# Editing a nanobody against ribosomal protein bL21

The target is bL21, a protein of the large subunit of the bacterial ribosome. The site on it combines largely hydrophobic strands with neighboring loops, and the binder is a 118-residue nanobody.

Target sequence: MIAVIETSGRQYIVEEGKKIVLQRVKKRNGDAVVFDKVLLISGTGAFEVGNPYLSKASVTGKIVRDTKKKITVWKFKSKVRYRKKKGYTNNYSEVLIESIKH

Starting nanobody: QVQLQESGGGLVQAGGSLRLSCAASGYTYGILAFGWYRQAPGKEREFVAAIIGDEFTDYADSVKGRFTISRDNAKNTVYLQMNSLKPEDTAVYYCAAVRLDYRDYRYWGQGTQVTVSS

Computed backbone of the complex, before any changes:
Amino acid sequence: MIAVIETSGRQYIVEEGKKIVLQRVKKRNGDAVVFDKVLLISGTGAFEVGNPYLSKASVTGKIVRDTKKKITVWKFKSKVRYRKKKGYTNNYSEVLIESIKH
Amino acid sequence: QVQLQESGGGLVQAGGSLRLSCAASGYTYGILAFGWYRQAPGKEREFVAAIIGDEFTDYADSVKGRFTISRDNAKNTVYLQMNSLKPEDTAVYYCAAVRLDYRDYRYWGQGTQVTVSS
Repeated sequence: MIAVIETSGRQYIVEEGKKIVLQRVKKRNGDAVVFDKVLLISGTGAFEVGNPYLSKASVTGKIVRDTKKKITVWKFKSKVRYRKKKGYTNNYSEVLIESIKH
Repeated sequence: QVQLQESGGGLVQAGGSLRLSCAASGYTYGILAFGWYRQAPGKEREFVAAIIGDEFTDYADSVKGRFTISRDNAKNTVYLQMNSLKPEDTAVYYCAAVRLDYRDYRYWGQGTQVTVSS
């Protein structure tokens, strides 16, 4: 079962038991995060698409580490800001996806 | 706006195979997913298969193991390979596309008839 979530203006494909890399969050390693902007869910013989969000859906994860280097991020053909040229360090959080509820 | 054109429908004997195609044109940037739906006379439109991104696929239980969805991003085309067809697969098959540019847009094709004779 997978979901597509939206956070910080970006979309991510998420799957239970897998990690994603997203913009750094103000949470410590081991802290829970909840994503309530779920755009679609698939993988159970049903294909649910929100308008724009599935209001009964949520995705829960756990912060596992911070990283300062680019990690392969699955991007669905969405508009994302490419990079900042103002001398910012690119900081990311690795999040383990623990559950997809729908 | 996105336009979808289905092709490949027709009449086939039970146990046979067909391959449906759906070509997307117009503003095709950001198509997140393609799907196939079908509608038999007097019934509601039902989900058949979806492909999200390049490789994640999902199927209705009634077609799992018999149908395969795939996409060719260079051609903006999605396919449905239908094997081991049954009379109950008879329906108009509709292609759908989902484009998620901060809004949830679902686009539909005009449909293609699939008829499976016993």

All structures and binding effects here are computed, not measured. Residues are numbered sequentially along each chain, without an antibody numbering scheme. Each trial edits the parent sequence, the best design so far, and is compared with it.

## Trial 1: Y27H/D58K/L100I

With Y27H/D58K/L100I, predicted binding is weaker. No reliable pose emerges. In the parent, CDR2's Asp58 hydrogen-bonds to the target's Ser42 and Gly43, CDR3's Leu100 rests on target Leu39, and CDR1's Tyr27 has no stable contact. Lysine may disrupt those bonds, but its effect is not isolated.

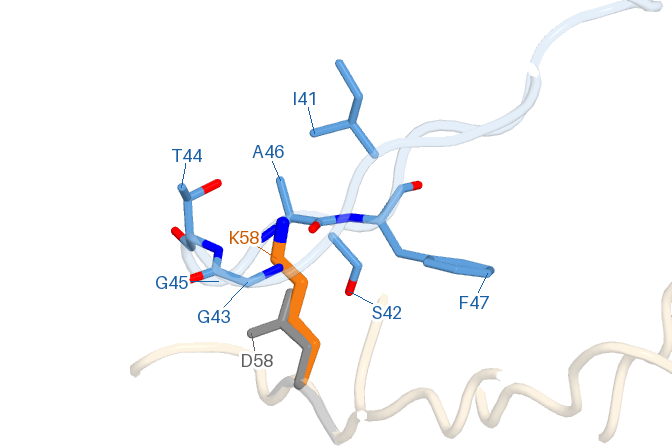
D58K overlaid on the parent's pose near target Ser42 and Gly43, with the old side chain gray, the new one orange and target residues blue. The close-ups each come from a single predicted structure, whose polar contacts are dashed; only those that persist from model to model count as bonds in the text.

## Trial 2: G30F/D101P/Y102W

G30F/D101P/Y102W leaves predicted affinity about the same. The pose shifts and the binder's Tyr105 meets target Pro52, but none of the edited CDR1 and CDR3 positions holds a lasting contact, before or after.

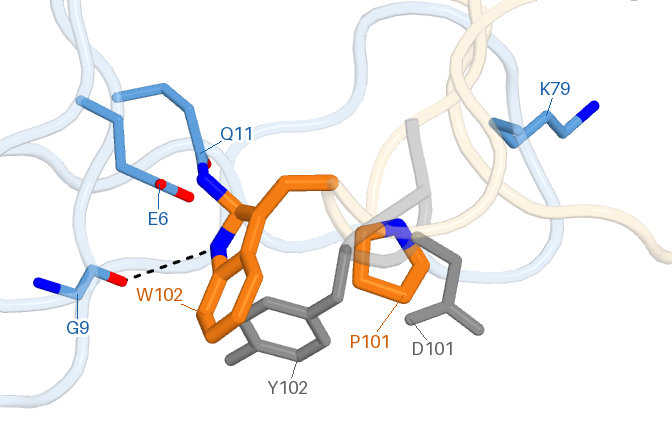
D101P and Y102W with target Glu6, Gly9, Gln11 and Lys79.

## Trial 3: L32I

L32I, in CDR1, makes little difference to predicted binding. Leucine sits against target Val4, whereas isoleucine only grazes Val4 and Ile13. The binder's Ile52 gains contact with target Ser42 as Asp58 loses its hydrogen bond there.

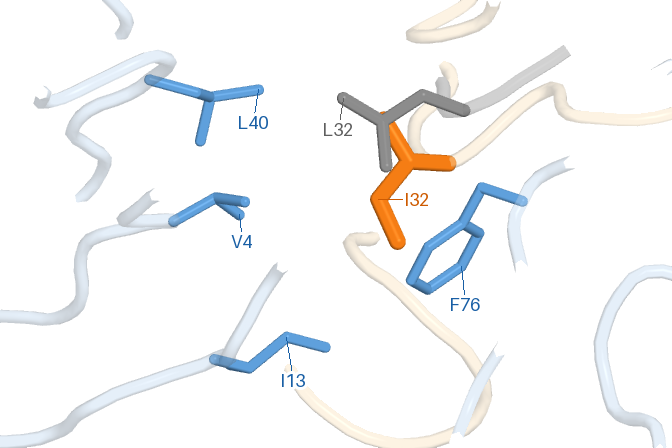
L32I with target Val4, Ile13 and Leu40.

## Trial 4: Y102N

Predicted affinity holds steady with Y102N. Neither the aromatic ring nor the small amide engages the target consistently from this CDR3 position, though the binder's Leu100 loses target Leu39.

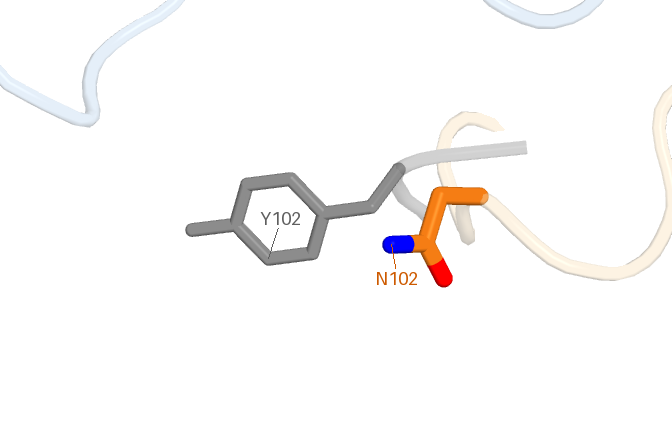
Y102N with the old binder overlaid on the new pose and no target residue close enough to draw.

## Trial 5: D104Q

D104Q leaves the modelled interface about as good as before. In CDR3, aspartate brushes the target's Asn51 and Pro52, while the longer, neutral glutamine lies against Leu39, with no evident benefit.

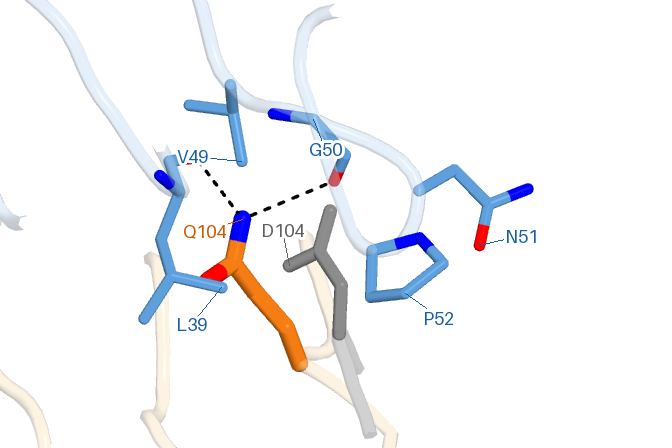
D104Q with target Leu39, Asn51 and Pro52.

## Trial 6: A33E/L100Y/Y102F

A33E/L100Y/Y102F is expected to hurt. The complex has no dependable pose. In the parent, CDR1's Ala33 lies at the edge of target Phe47, so glutamate may put a charge in hydrophobic surroundings. Tyrosine could also fit poorly where Leu100 meets target Leu39.

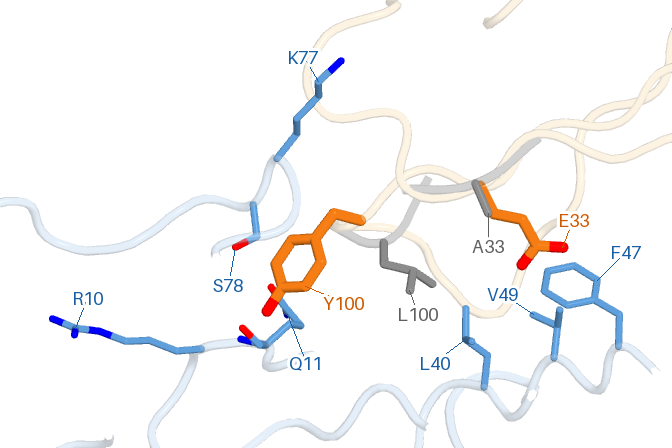
A33E and L100Y overlaid on the parent's pose near target Gln11, Leu40 and Phe47.

## Trial 7: L32I/I52V/D101G

With L32I/I52V/D101G, predicted affinity rises, and this becomes the parent sequence. CDR2's Val52 keeps isoleucine's contacts with target Ile2, Leu40 and Phe47 using one less carbon. Position 32 moves from target Val4 to Ile13, and position 101 stays off the interface.

Elsewhere, the binder's Phe56 reaches target Met1, Leu100 reaches Gln11, and Asp58 trades its bond to Ser42 for one to the Thr44 backbone. L32I alone was neutral, which points toward the other edits or the combination.

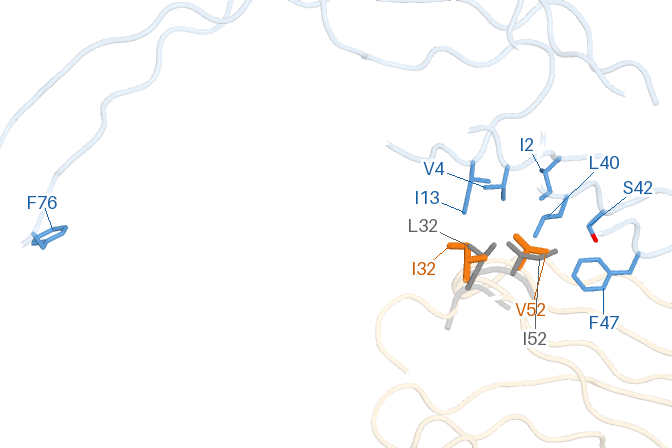
I52V and L32I with target Ile2, Ile13, Leu40 and Phe47.

## Trial 8: V52I

Predicted affinity falls when V52I restores the original residue. Isoleucine keeps target Ile2 and Phe47 but exchanges Leu40 for Ile13 and Ser42. The binder's Phe56 leaves target Met1, Ser42 and Gly43 for Ile13. This reversal supports valine's contribution, and suggests the extra carbon disturbs how CDR2 sits.

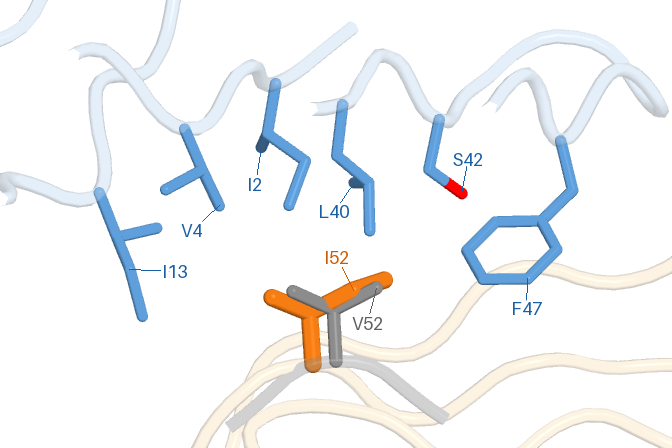
V52I with target Ile2, Ile13, Leu40, Ser42 and Phe47.

## Trial 9: I32R/V52P

The modelled interface deteriorates with I32R/V52P. Arg32 still touches target Ile13, but brings a charge to a nonpolar patch. Pro52 retains target Ile2 and Leu40 while losing Phe47, and the binder's Phe56 shifts as in the previous trial. Either the charge or proline's constrained backbone could be responsible.

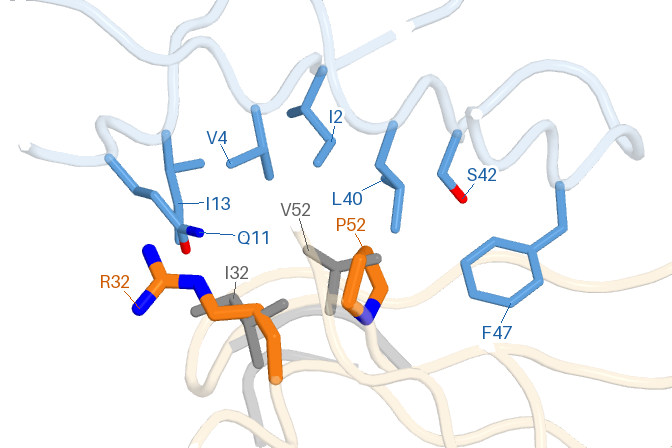
V52P and I32R with target Ile2, Ile13, Leu40 and Phe47.

## Trial 10: A33V/A50S/G53M

A33V/A50S/G53M gives lower predicted affinity. Val33 keeps contact with target Phe47, but CDR2's polar Ser50 loses the hold alanine had on that ring. Met53 reaches target Val4 and Ile13, where glycine only skimmed Ile13. The pose shifts, and the binder's framework Phe47 loses the target's Ala46 and Phe47, so the new packing may come at the expense of the old.

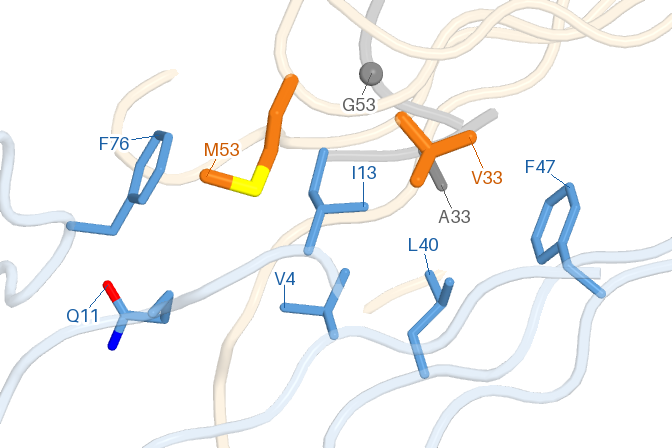
G53M and A33V with target Val4, Ile13 and Phe47.

## Trial 11: Y59G

Predicted binding is stronger with Y59G, which is carried forward. Both tyrosine and glycine at this CDR2 position only brush target Gly45, and the binder's Ala33 loosens against target Phe47. The contacts do not explain the gain.

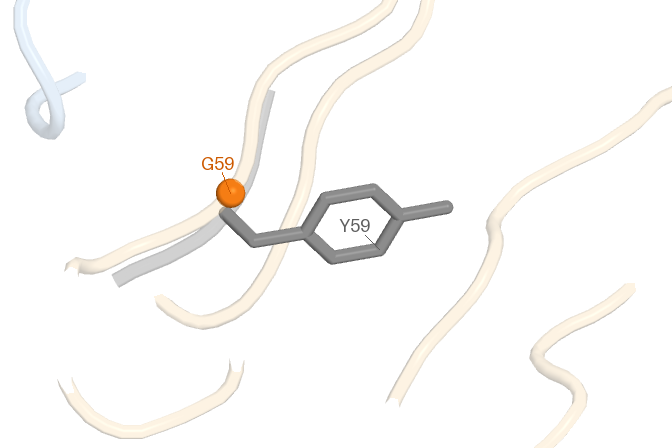
Y59G, with no target residue near enough to draw.

## Trial 12: G53F/D58N/V98I

With G53F/D58N/V98I, predicted affinity falls sharply. Asp58's hydrogen bonds to the target backbone from Gly43 to Gly45 give way to Asn58's bonds with Ser42, Gly45 and Ala46. In CDR3, Ile98 keeps valine's partners, target Phe47 and Val49. Phe53 lands on target Val4 and Ile13, while the binder's Ile32 loses Ile13. As with Met53, bulk here may displace useful packing, though neither edit is tested alone.

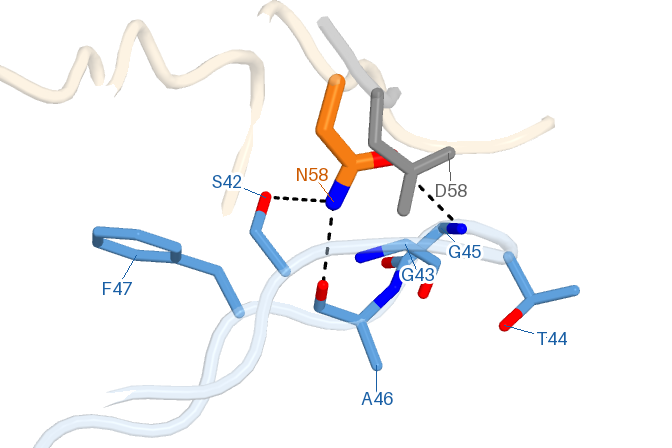
D58N with the target stretch from Ser42 to Phe47.

## Trial 13: I32L/V52I/R106L

Predicted binding is much weaker with I32L/V52I/R106L. Leu32 returns from target Ile13 to Val4, and Ile52 adds Ile13 and Phe47 to its partners. In CDR3, Leu106 loses arginine's contact with target Val49, perhaps for lack of reach. V52I was already unfavorable alone, so R106L's share is uncertain.

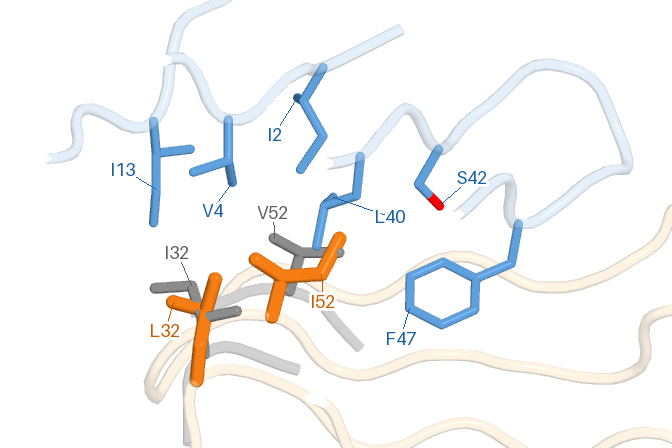
V52I and I32L with target Ile2, Val4, Ile13 and Phe47.

## Trial 14: A33K/D58R/Y105R

A33K/D58R/Y105R is expected to hurt badly. No trustworthy pose is found. Positive charges replace Ala33 beside the target's hydrophobic Leu40 and Phe47, Asp58 at its Gly43 loop, and CDR3's Tyr105, which hydrogen-bonds to its Asn51. These long, charged side chains may suit the uncharged site poorly.

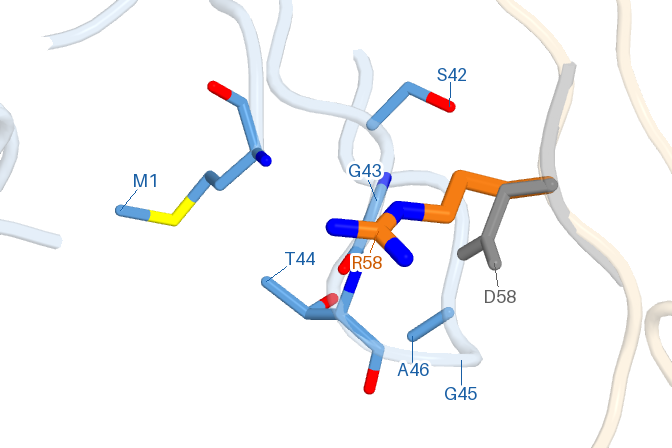
D58R overlaid on the parent's pose near target Ser42, Gly43, Thr44 and Gly45.

## Trial 15: D58H/D104N

The modelled interface improves with D58H/D104N, making this the parent sequence. His58 gives up aspartate's backbone bonds along the target's Gly43 loop. It packs against Ile2, Ser42 and Gly43, and hydrogen-bonds to both the side chain and backbone of Ser42. Asn104, replacing an unengaged aspartate, rests on target Val49 and bonds to the backbone of Gly50 and Pro52.

The binder's framework Tyr37 also gains a bond to target Gly45, though Ile32 loses Ile13. Both new side chains can donate hydrogen bonds, unlike charged aspartate, which may explain the gain. Neither can take sole credit.

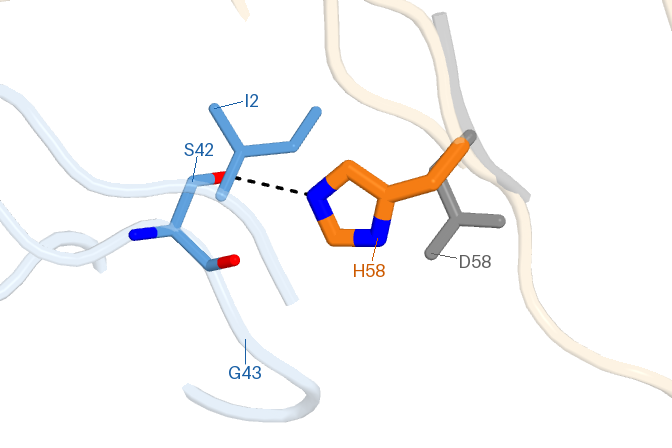
D58H near target Ile2, Ser42 and Gly43, with the old binder overlaid on the new pose.

## Trial 16: V52M

V52M lowers predicted affinity. Methionine extends beyond valine's partners, target Ile2 and Ile13, to Ala3 and Leu40. However, the binder's His58 loses its hydrogen bonds to target Ser42, and Tyr37 switches backbone partners. Again, a larger residue at 52 appears to unsettle its neighbors.

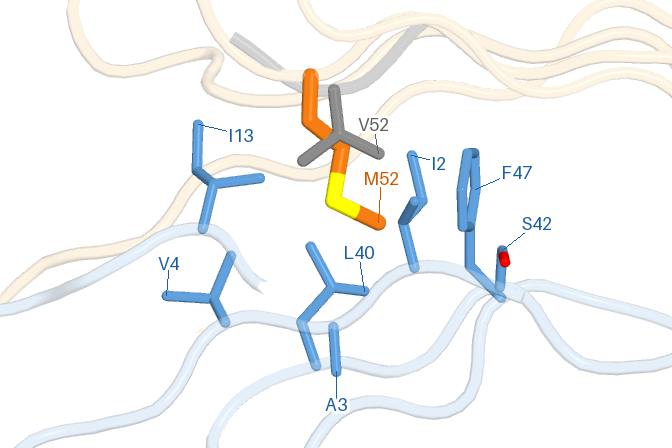
V52M with target Ile2, Ala3, Ile13 and Leu40.

## The best design

The best design comes from trial 15 and carries L32I/I52V/D58H/Y59G/D101G/D104N. Its modelled interface is confident, and predicted binding is far stronger than at the start.

Final nanobody: QVQLQESGGGLVQAGGSLRLSCAASGYTYGIIAFGWYRQAPGKEREFVAAIVGDEFTHGADSVKGRFTISRDNAKNTVYLQMNSLKPEDTAVYYCAAVRLGYRNYRYWGQGTQVTVSS

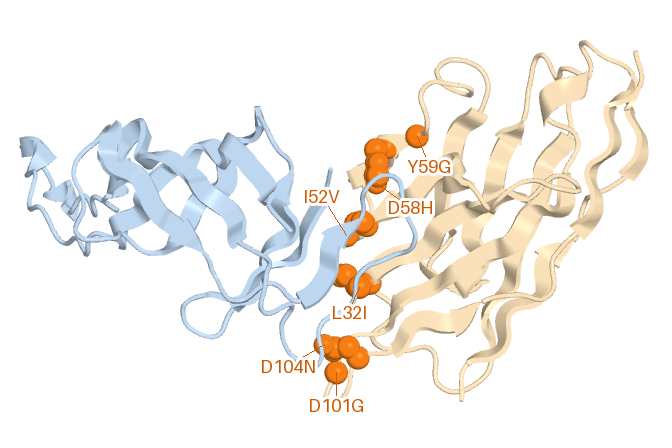
The final complex, with the target pale blue, the binder pale orange and side chains that differ from the start as orange spheres.

## What bL21 wants from a binder

The predictions favor compact hydrophobic side chains over the target's strands. The binder's Ala33, Ala50, Ala96 and Val98 surround target Phe47, with Arg106 packing against that residue and bonding to its backbone. Val52 and Phe56 cover target Ile2 and Ile13, and Leu100 covers Val4 and Leu39. The clearest preference is at 52, where valine outperforms isoleucine and methionine.

Along the target's loops, the predictions favor hydrogen-bond donors: His58 at Ser42, Asn104 at the Gly50 and Pro52 backbone, and Tyr37 at the Gly45 and Phe47 backbone. Glycine is preferred over tyrosine at binder position 59, for unclear reasons, while 102 appears tolerant.

Beyond larger residues at 52, the binder changes to avoid are charge at 32 or 33, bulk at 53, lysine or arginine at 58, and leucine at 106. These warnings are tentative, because each comes from edits made in combination.